Substitutions in a minibinder against a Kitasatospora CARDB domain

The binder covers a surface of β-strands, loops and a short helical segment on a CARDB domain-containing protein from Kitasatospora. Its fourth strand runs alongside a target strand, and its helix lies across neighboring hydrophobic side chains. All structures and binding effects described here come from computation, not experiment.

Target: MLATLDTGGNALGDVVITGVPRARTGGLHAVVVTITNTGLDTASYAVQVDFTDTSGKTVDSAVVGAERLPAGEQAQPVAFSRAPADQTLLPVVVKAVRF

Starting binder, 94 residues: MERLEIRGVRIELGKRYRLRDRETGEIATLRAEEPEDPRAVFYLVIHNEKGGPPRRFYARAKRPEDRESPEELARILSLAIEAVLPNYEVTRLD

Computed backbone of the complex, before any changes:
């Protein structure tokens, strides 16, 4: 999946993340990644989310995506991290590709 | 594991559920579909009654060697959708 991130077209404009508050997840680090296919054709997406600490250092990463997403439709995969629950992490979309 | 619950309501593959926003009264239908990806537990497909494109929620294991069980993935998915849809009541339709 990481290799796919290197071959696709830049799709950061098609991606929005929504954080899941840790109080509601029992400490699990999770984010809903909303992928909208704004193009005219069916396309696949791959999105890398890094979970960063308060200094900006990446602690964990997740790659999520959507396969054959029809034009105009949305997929909302959940990216999560098993990093220790007592750690404060900020999810950041670092790369998104459309292919 | 196949035990997915949303607000205390058990979600089963192929069954339909009504989502009703307690504040606005908006209605949507949720259906759990079989995932194409064997690492995923469910695809939750939501159609708002007012229209618009369907929304698909899912979670899957990060890597084959990871220890995410189907039960853990279902819990992650349940928590995520409850956080994104905080005011919805869930009722089984069939």

Each candidate is made from, and compared with, the best design so far, called the incumbent. Substituted residues always belong to the binder.

Candidate 1. Y58→F alters a strand residue that touches target P77 and hydrogen-bonds to the backbone at G65 and V78. Our model suggests that it enhances recognition, and it is carried forward. F58 loses the G65 bond but adds backbone pairing with target Q76, while binder E68 loses its salt bridge to target R82. The hydroxyl appears dispensable.

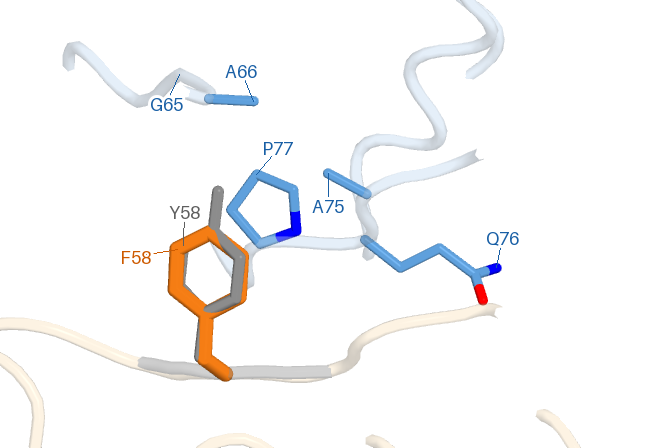
Y58→F near target G65, Q76 and P77, with the old side chain gray, the new one orange and target residues blue. These views use one predicted model apiece and draw its polar contacts as dashes; the text counts only contacts that most of the models share.

Candidate 2. R60→Q replaces a strand residue grazing target M1, G65 and F80; I81→F replaces a helix residue without lasting contact. Together they are predicted to favor binding strongly, and both are kept. Q60 meets target V64 and hydrogen-bonds to the G65 backbone, while F81 stays uninvolved. The shorter amide may fit better than arginine, though neither substitution is isolated.

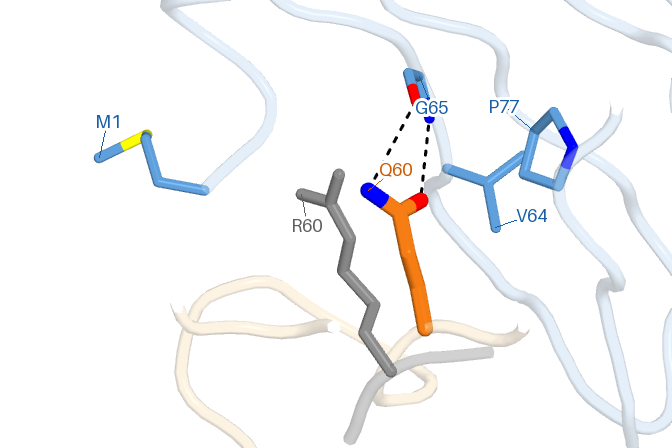
R60→Q near target V64, G65 and P77.

Candidate 3. A83→G trims a helix residue touching target R24, alongside E2→A, N48→D and L85→M away from the interface. Predicted binding goes up, giving a new incumbent. G83 only skims target V20, P21 and R24, and binder V84 gains contact with V20. The helix may settle closer, but credit cannot be divided.

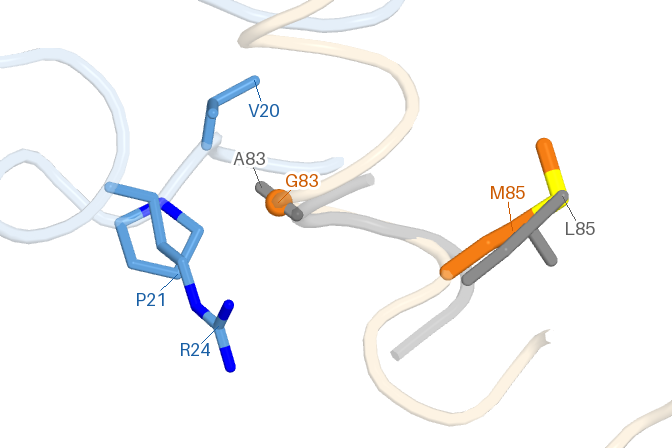
A83→G and L85→M with target V20, P21 and R24.

Candidate 4. F57→Y changes a ring lying against target V32, Q76 and V78, and P64→I a contact with target M1. E68→S and E72→R replace acids that here both pair with target R82. Modelled engagement fades sharply, and the incumbent stays. No reliable complex emerges; removing both acids and putting arginine near R82 is a plausible cause.

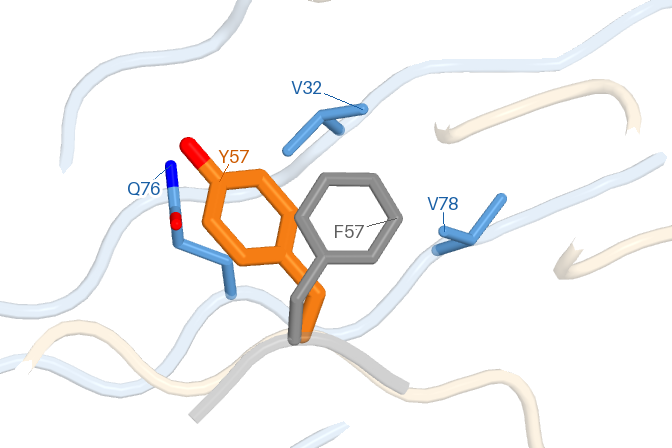
F57→Y laid onto the earlier pose, with target V32, Q76 and V78.

Candidate 5. R56→H and F58→I alter residues paired with the target's Q74–V78 strand, E68→R a partner of target R82, and L79→V a contact with target T25. The set seems to disfavor predicted complex formation severely and is dropped. The binder cannot be placed with confidence, possibly because of charge reversal or loss of the ring at 58.

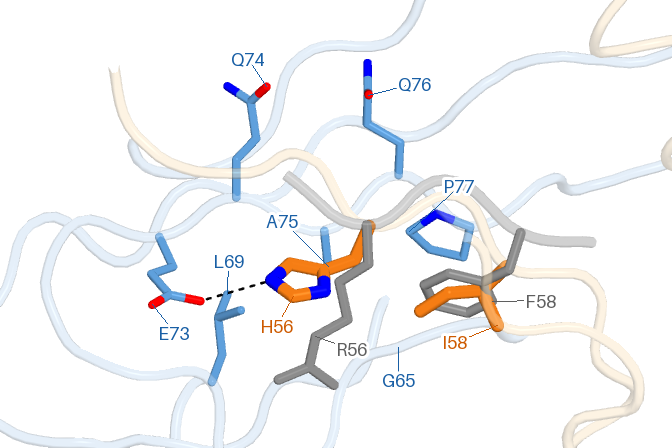
R56→H and F58→I beside target residues E73 to P77.

Candidate 6. D21→N, E34→R, H47→R and Y88→W all replace residues with no stable hold on the target. Our model suggests that they enhance recognition, and all are carried forward. The new residues make no lasting contacts either, so the interface does not explain the gain.

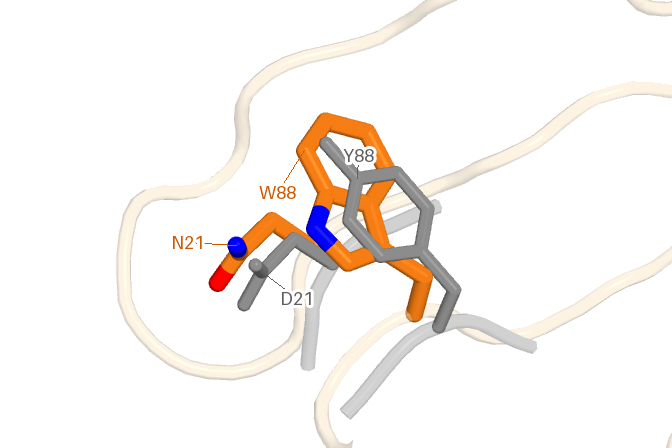
D21→N and Y88→W, with no target residue close enough to draw.

Candidate 7. F57→M and F58→Q replace the rings against target V32 and Q76–V78, A59→G a marginal contact with V78, and E72→D a partner of target R82. Applied to the incumbent, they are predicted to disfavor binding strongly and are not kept. Placement becomes uncertain, perhaps because the strand loses both rings while gaining a flexible glycine.

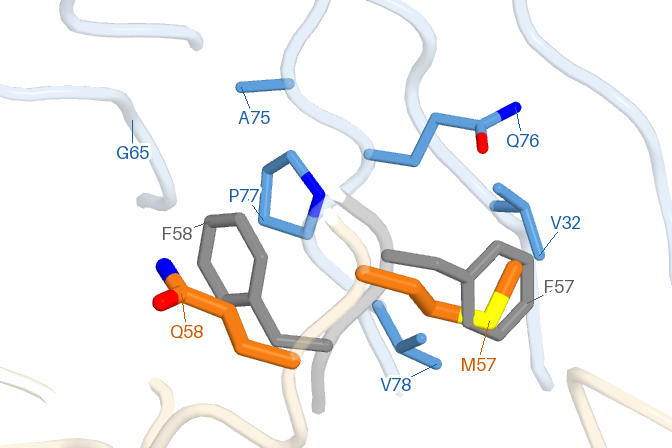
F57→M and F58→Q near target V32, Q76, P77 and V78.

Candidate 8. E68→Y replaces a loop acid that touches target F80 and forms a salt bridge with R82. Computed binding goes down steeply, and the incumbent stands. Y68 rests against R82 but preserves neither interaction. Charge probably matters, though fit may too, since candidate 1 improved without this bridge.

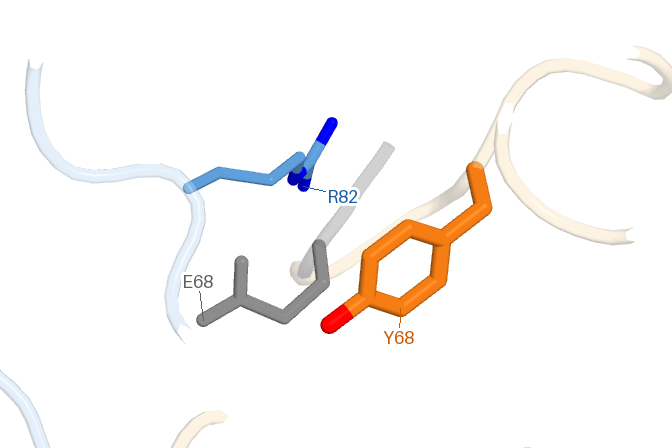
E68→Y near target R82, with the old binder laid onto the new pose.

Candidate 9. E82→W and V84→L enlarge two helix residues, the first brushing target R24 and the second nestled among T18, V20 and V32. Predicted engagement fades markedly, so both are discarded. The binder docks differently, with W82 against target V20 and L84 against Q76. The original arrangement may not accommodate the added bulk.

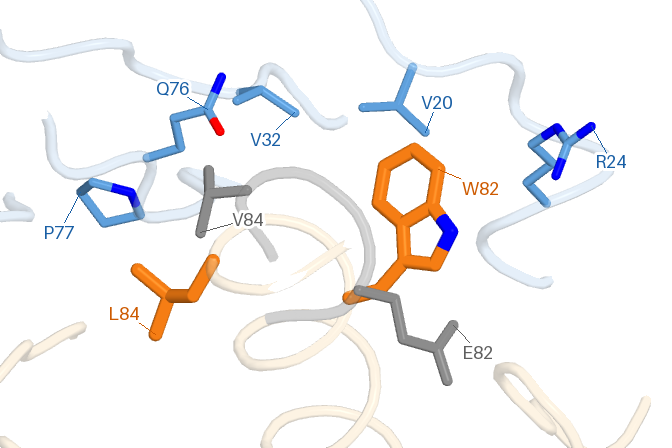
E82→W and V84→L near target V20, R24, V32 and Q76, with the old binder laid onto the new pose.

Candidate 10. E82→L alone changes the acid at the fringe of target R24. In the model it strongly disfavors complex formation and is rejected. The docking again changes, with L82 meeting target T25. Both hydrophobic replacements accompany a new arrangement, suggesting that this glutamate helps orient the helix despite its minimal contact.

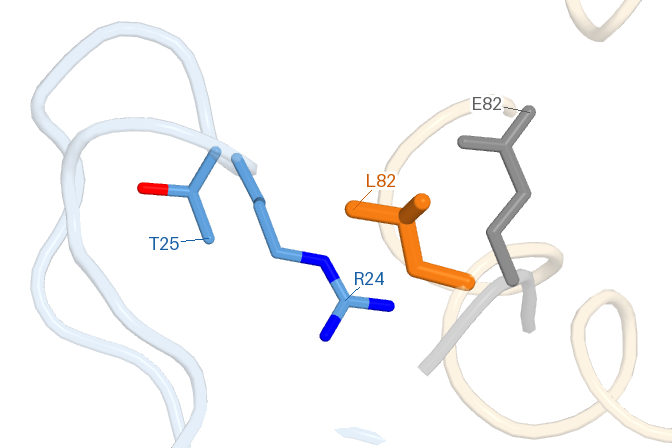
E82→L near target R24 and T25, with the old binder laid onto the new pose.

Candidate 11. R56→F, F58→Y and Q60→R alter three residues paired with the target's Q74–V78 strand, and G83→I fills a position skimming V20, P21 and R24. Our model suggests that they greatly hinder recognition, and none is retained. No dependable structure results. Losing the glutamine or crowding position 83 could each contribute.

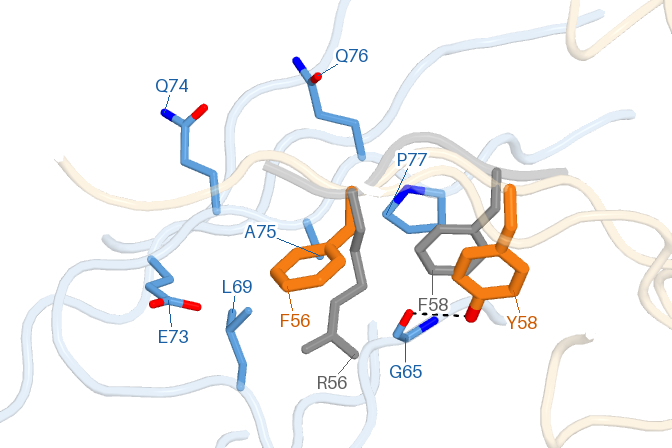
R56→F and F58→Y beside target G65 and E73 to P77.

Candidate 12. Q60→Y replaces a residue hydrogen-bonded to target G65 and V78, and P54→K one paired with Q74. They come with G83→E near target R24 and the noncontacting P64→F. The combination is predicted to disfavor binding strongly and is set aside. K54 preserves its contacts and E83 forms a salt bridge with R24, but Y60 retains only contact with target V64. The lost hydrogen bonds may outweigh the new bridge.

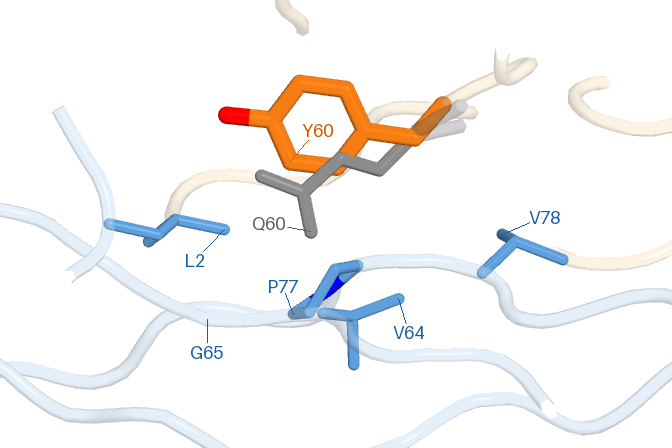
Q60→Y near target V64, G65, P77 and V78.

Candidate 13. K62→L and E72→W replace the salt-bridge partners of target D60 and R82, together with P54→N beside target E73 and G83→V near R24. Predicted binding goes down substantially, leaving the incumbent in place. L62 turns to target F80, W72 meets L28, and N54 hydrogen-bonds to E73. Binder R63 and D66 take over the bridges, apparently without compensating.

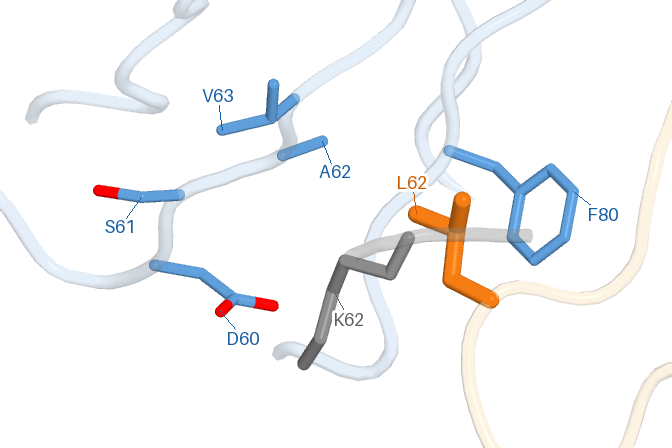
K62→L near target D60, A62, V63 and F80.

Candidate 14. F58→Y restores the hydroxyl to the ring against target Q76 and P77. Modelled engagement remains about steady, and the incumbent keeps F58. The hydrogen bond to target G65 returns, while binder Q60 loses contact with P77. Read with candidate 1, this suggests that the hydroxyl offers no net benefit and that phenylalanine's advantage depends on context.

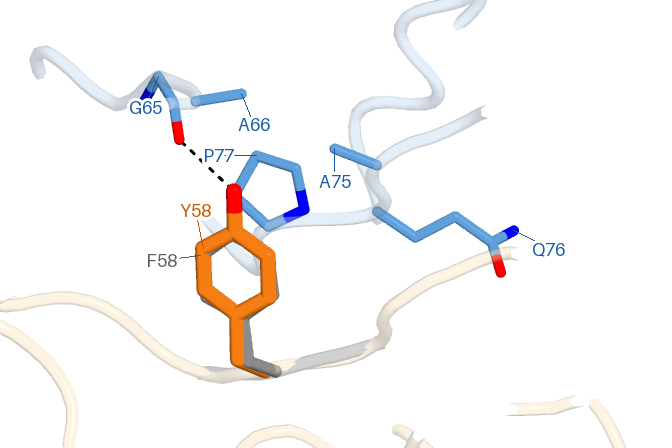
F58→Y near target G65, A75, Q76 and P77.

Candidate 15. I76→V shortens a helix residue lying against target L28 and F80. It seems to leave predicted complex formation essentially unaffected and is not adopted. V76 keeps both contacts, so the smaller branched side chain apparently suffices.

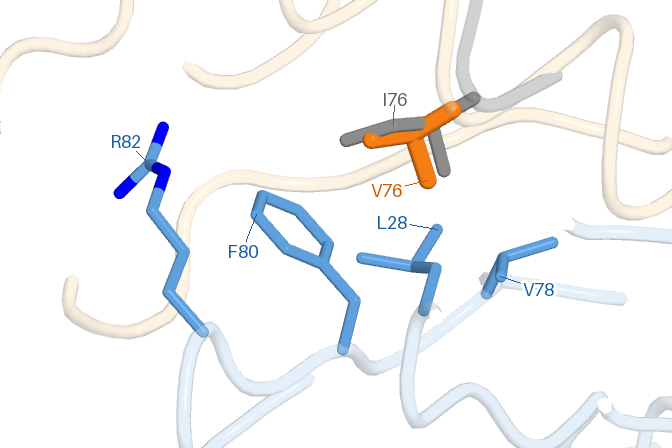
I76→V near target L28, V78 and F80.

Candidate 16. R39→Y replaces a hydrogen-bond donor to the target V63 backbone, F58→V the ring against P77, and E72→L a partner of R82; R63→H changes a noncontacting residue. Our model suggests that they severely hinder recognition, and they are dropped. No credible placement is found, plausibly because several anchors disappear at once.

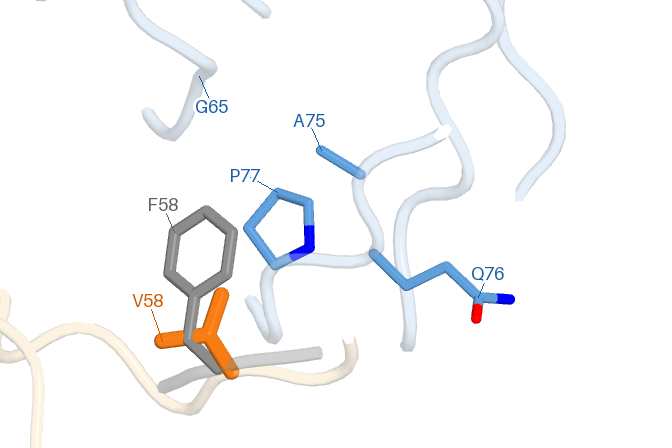
F58→V near target G65, Q76 and P77.

Candidate 17. P54→F alters a residue paired with target Q74, F57→H the ring against V32 and V78, K62→R the partner of D60, and A80→V a contact with V78. They are predicted to disfavor binding strongly and are not kept. The binder shifts: F54 loses its backbone pairing, H57 moves to target A75, and R62 loses the bridge. Polar histidine may suit the valine patch poorly, or the bulkier residues may displace the binder.

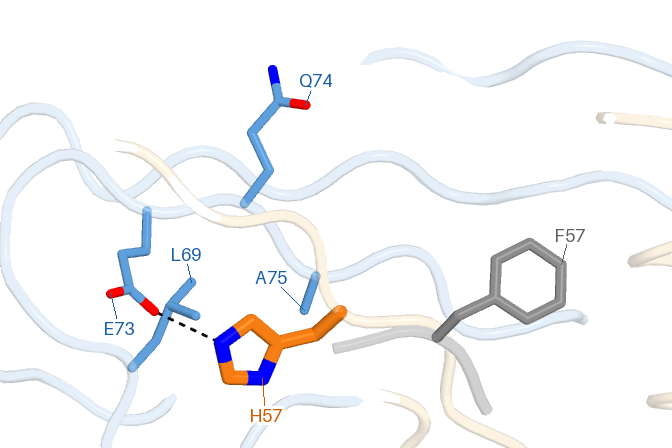
F57→H near target L69, E73 and A75, with the old binder laid onto the new pose.

Candidate 18. P53→L and P54→A replace prolines against target G72 and E73, F57→M the ring over V32 and V78, and A59→L a slight contact with V78. Computed binding goes down, and the incumbent is unchanged. L53 loses G72 and M57 loses V78, while L59 reaches V78 and F80. Reduced loop rigidity and the missing ring may outweigh that gain.

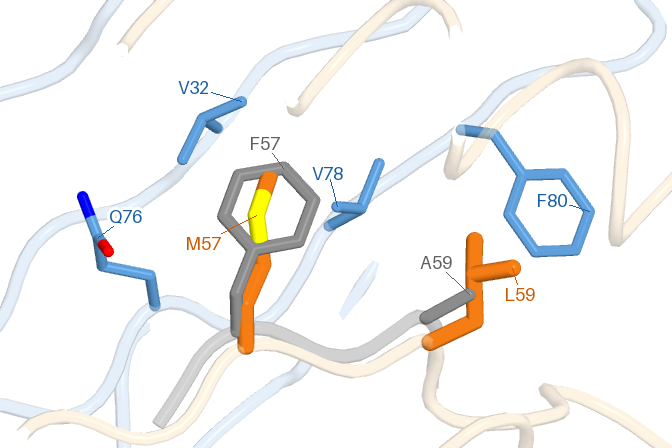
F57→M and A59→L near target V32, Q76, V78 and F80.

The overall best is candidate 6, which accumulates the substitutions of candidates 1, 2, 3 and 6 and is predicted to bind far better than the start.

Final binder: MARLEIRGVRIELGKRYRLRNRETGEIATLRAERPEDPRAVFYLVIRDEKGGPPRRFFAQAKRPEDRESPEELARILSLAFEGVMPNWEVTRLD

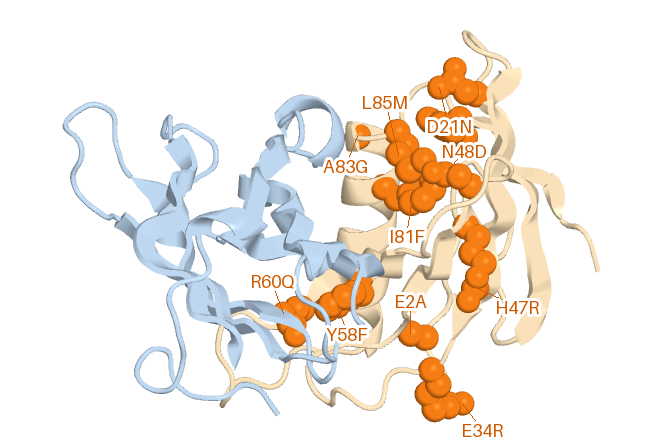
The final complex, with the target pale blue, the binder pale orange and side chains that differ from the start as orange spheres.

The predictions favor a binder that pairs its backbone with target Q74, Q76 and V78. Along that binder strand, they favor phenylalanine at 57 over target V32 and V78, phenylalanine or tyrosine at 58 against P77, and glutamine at 60 reaching the G65 backbone. The helix supplies hydrophobic L73, I76 (or valine), A80 and V84 to the target surface running from F80 and L28 to V32 and V20.

Around this core, the best design pairs binder E68 and E72 with target R82, binder K62 with target D60, and binder E36 with target R68. Single substitutions argue against tyrosine at binder 68 and leucine at binder 82. Less certainly, because the evidence comes from combined substitutions, the predictions disfavor losing the strand's rings, enlarging binder 83 or 84, and trading salt bridges for hydrophobic contacts.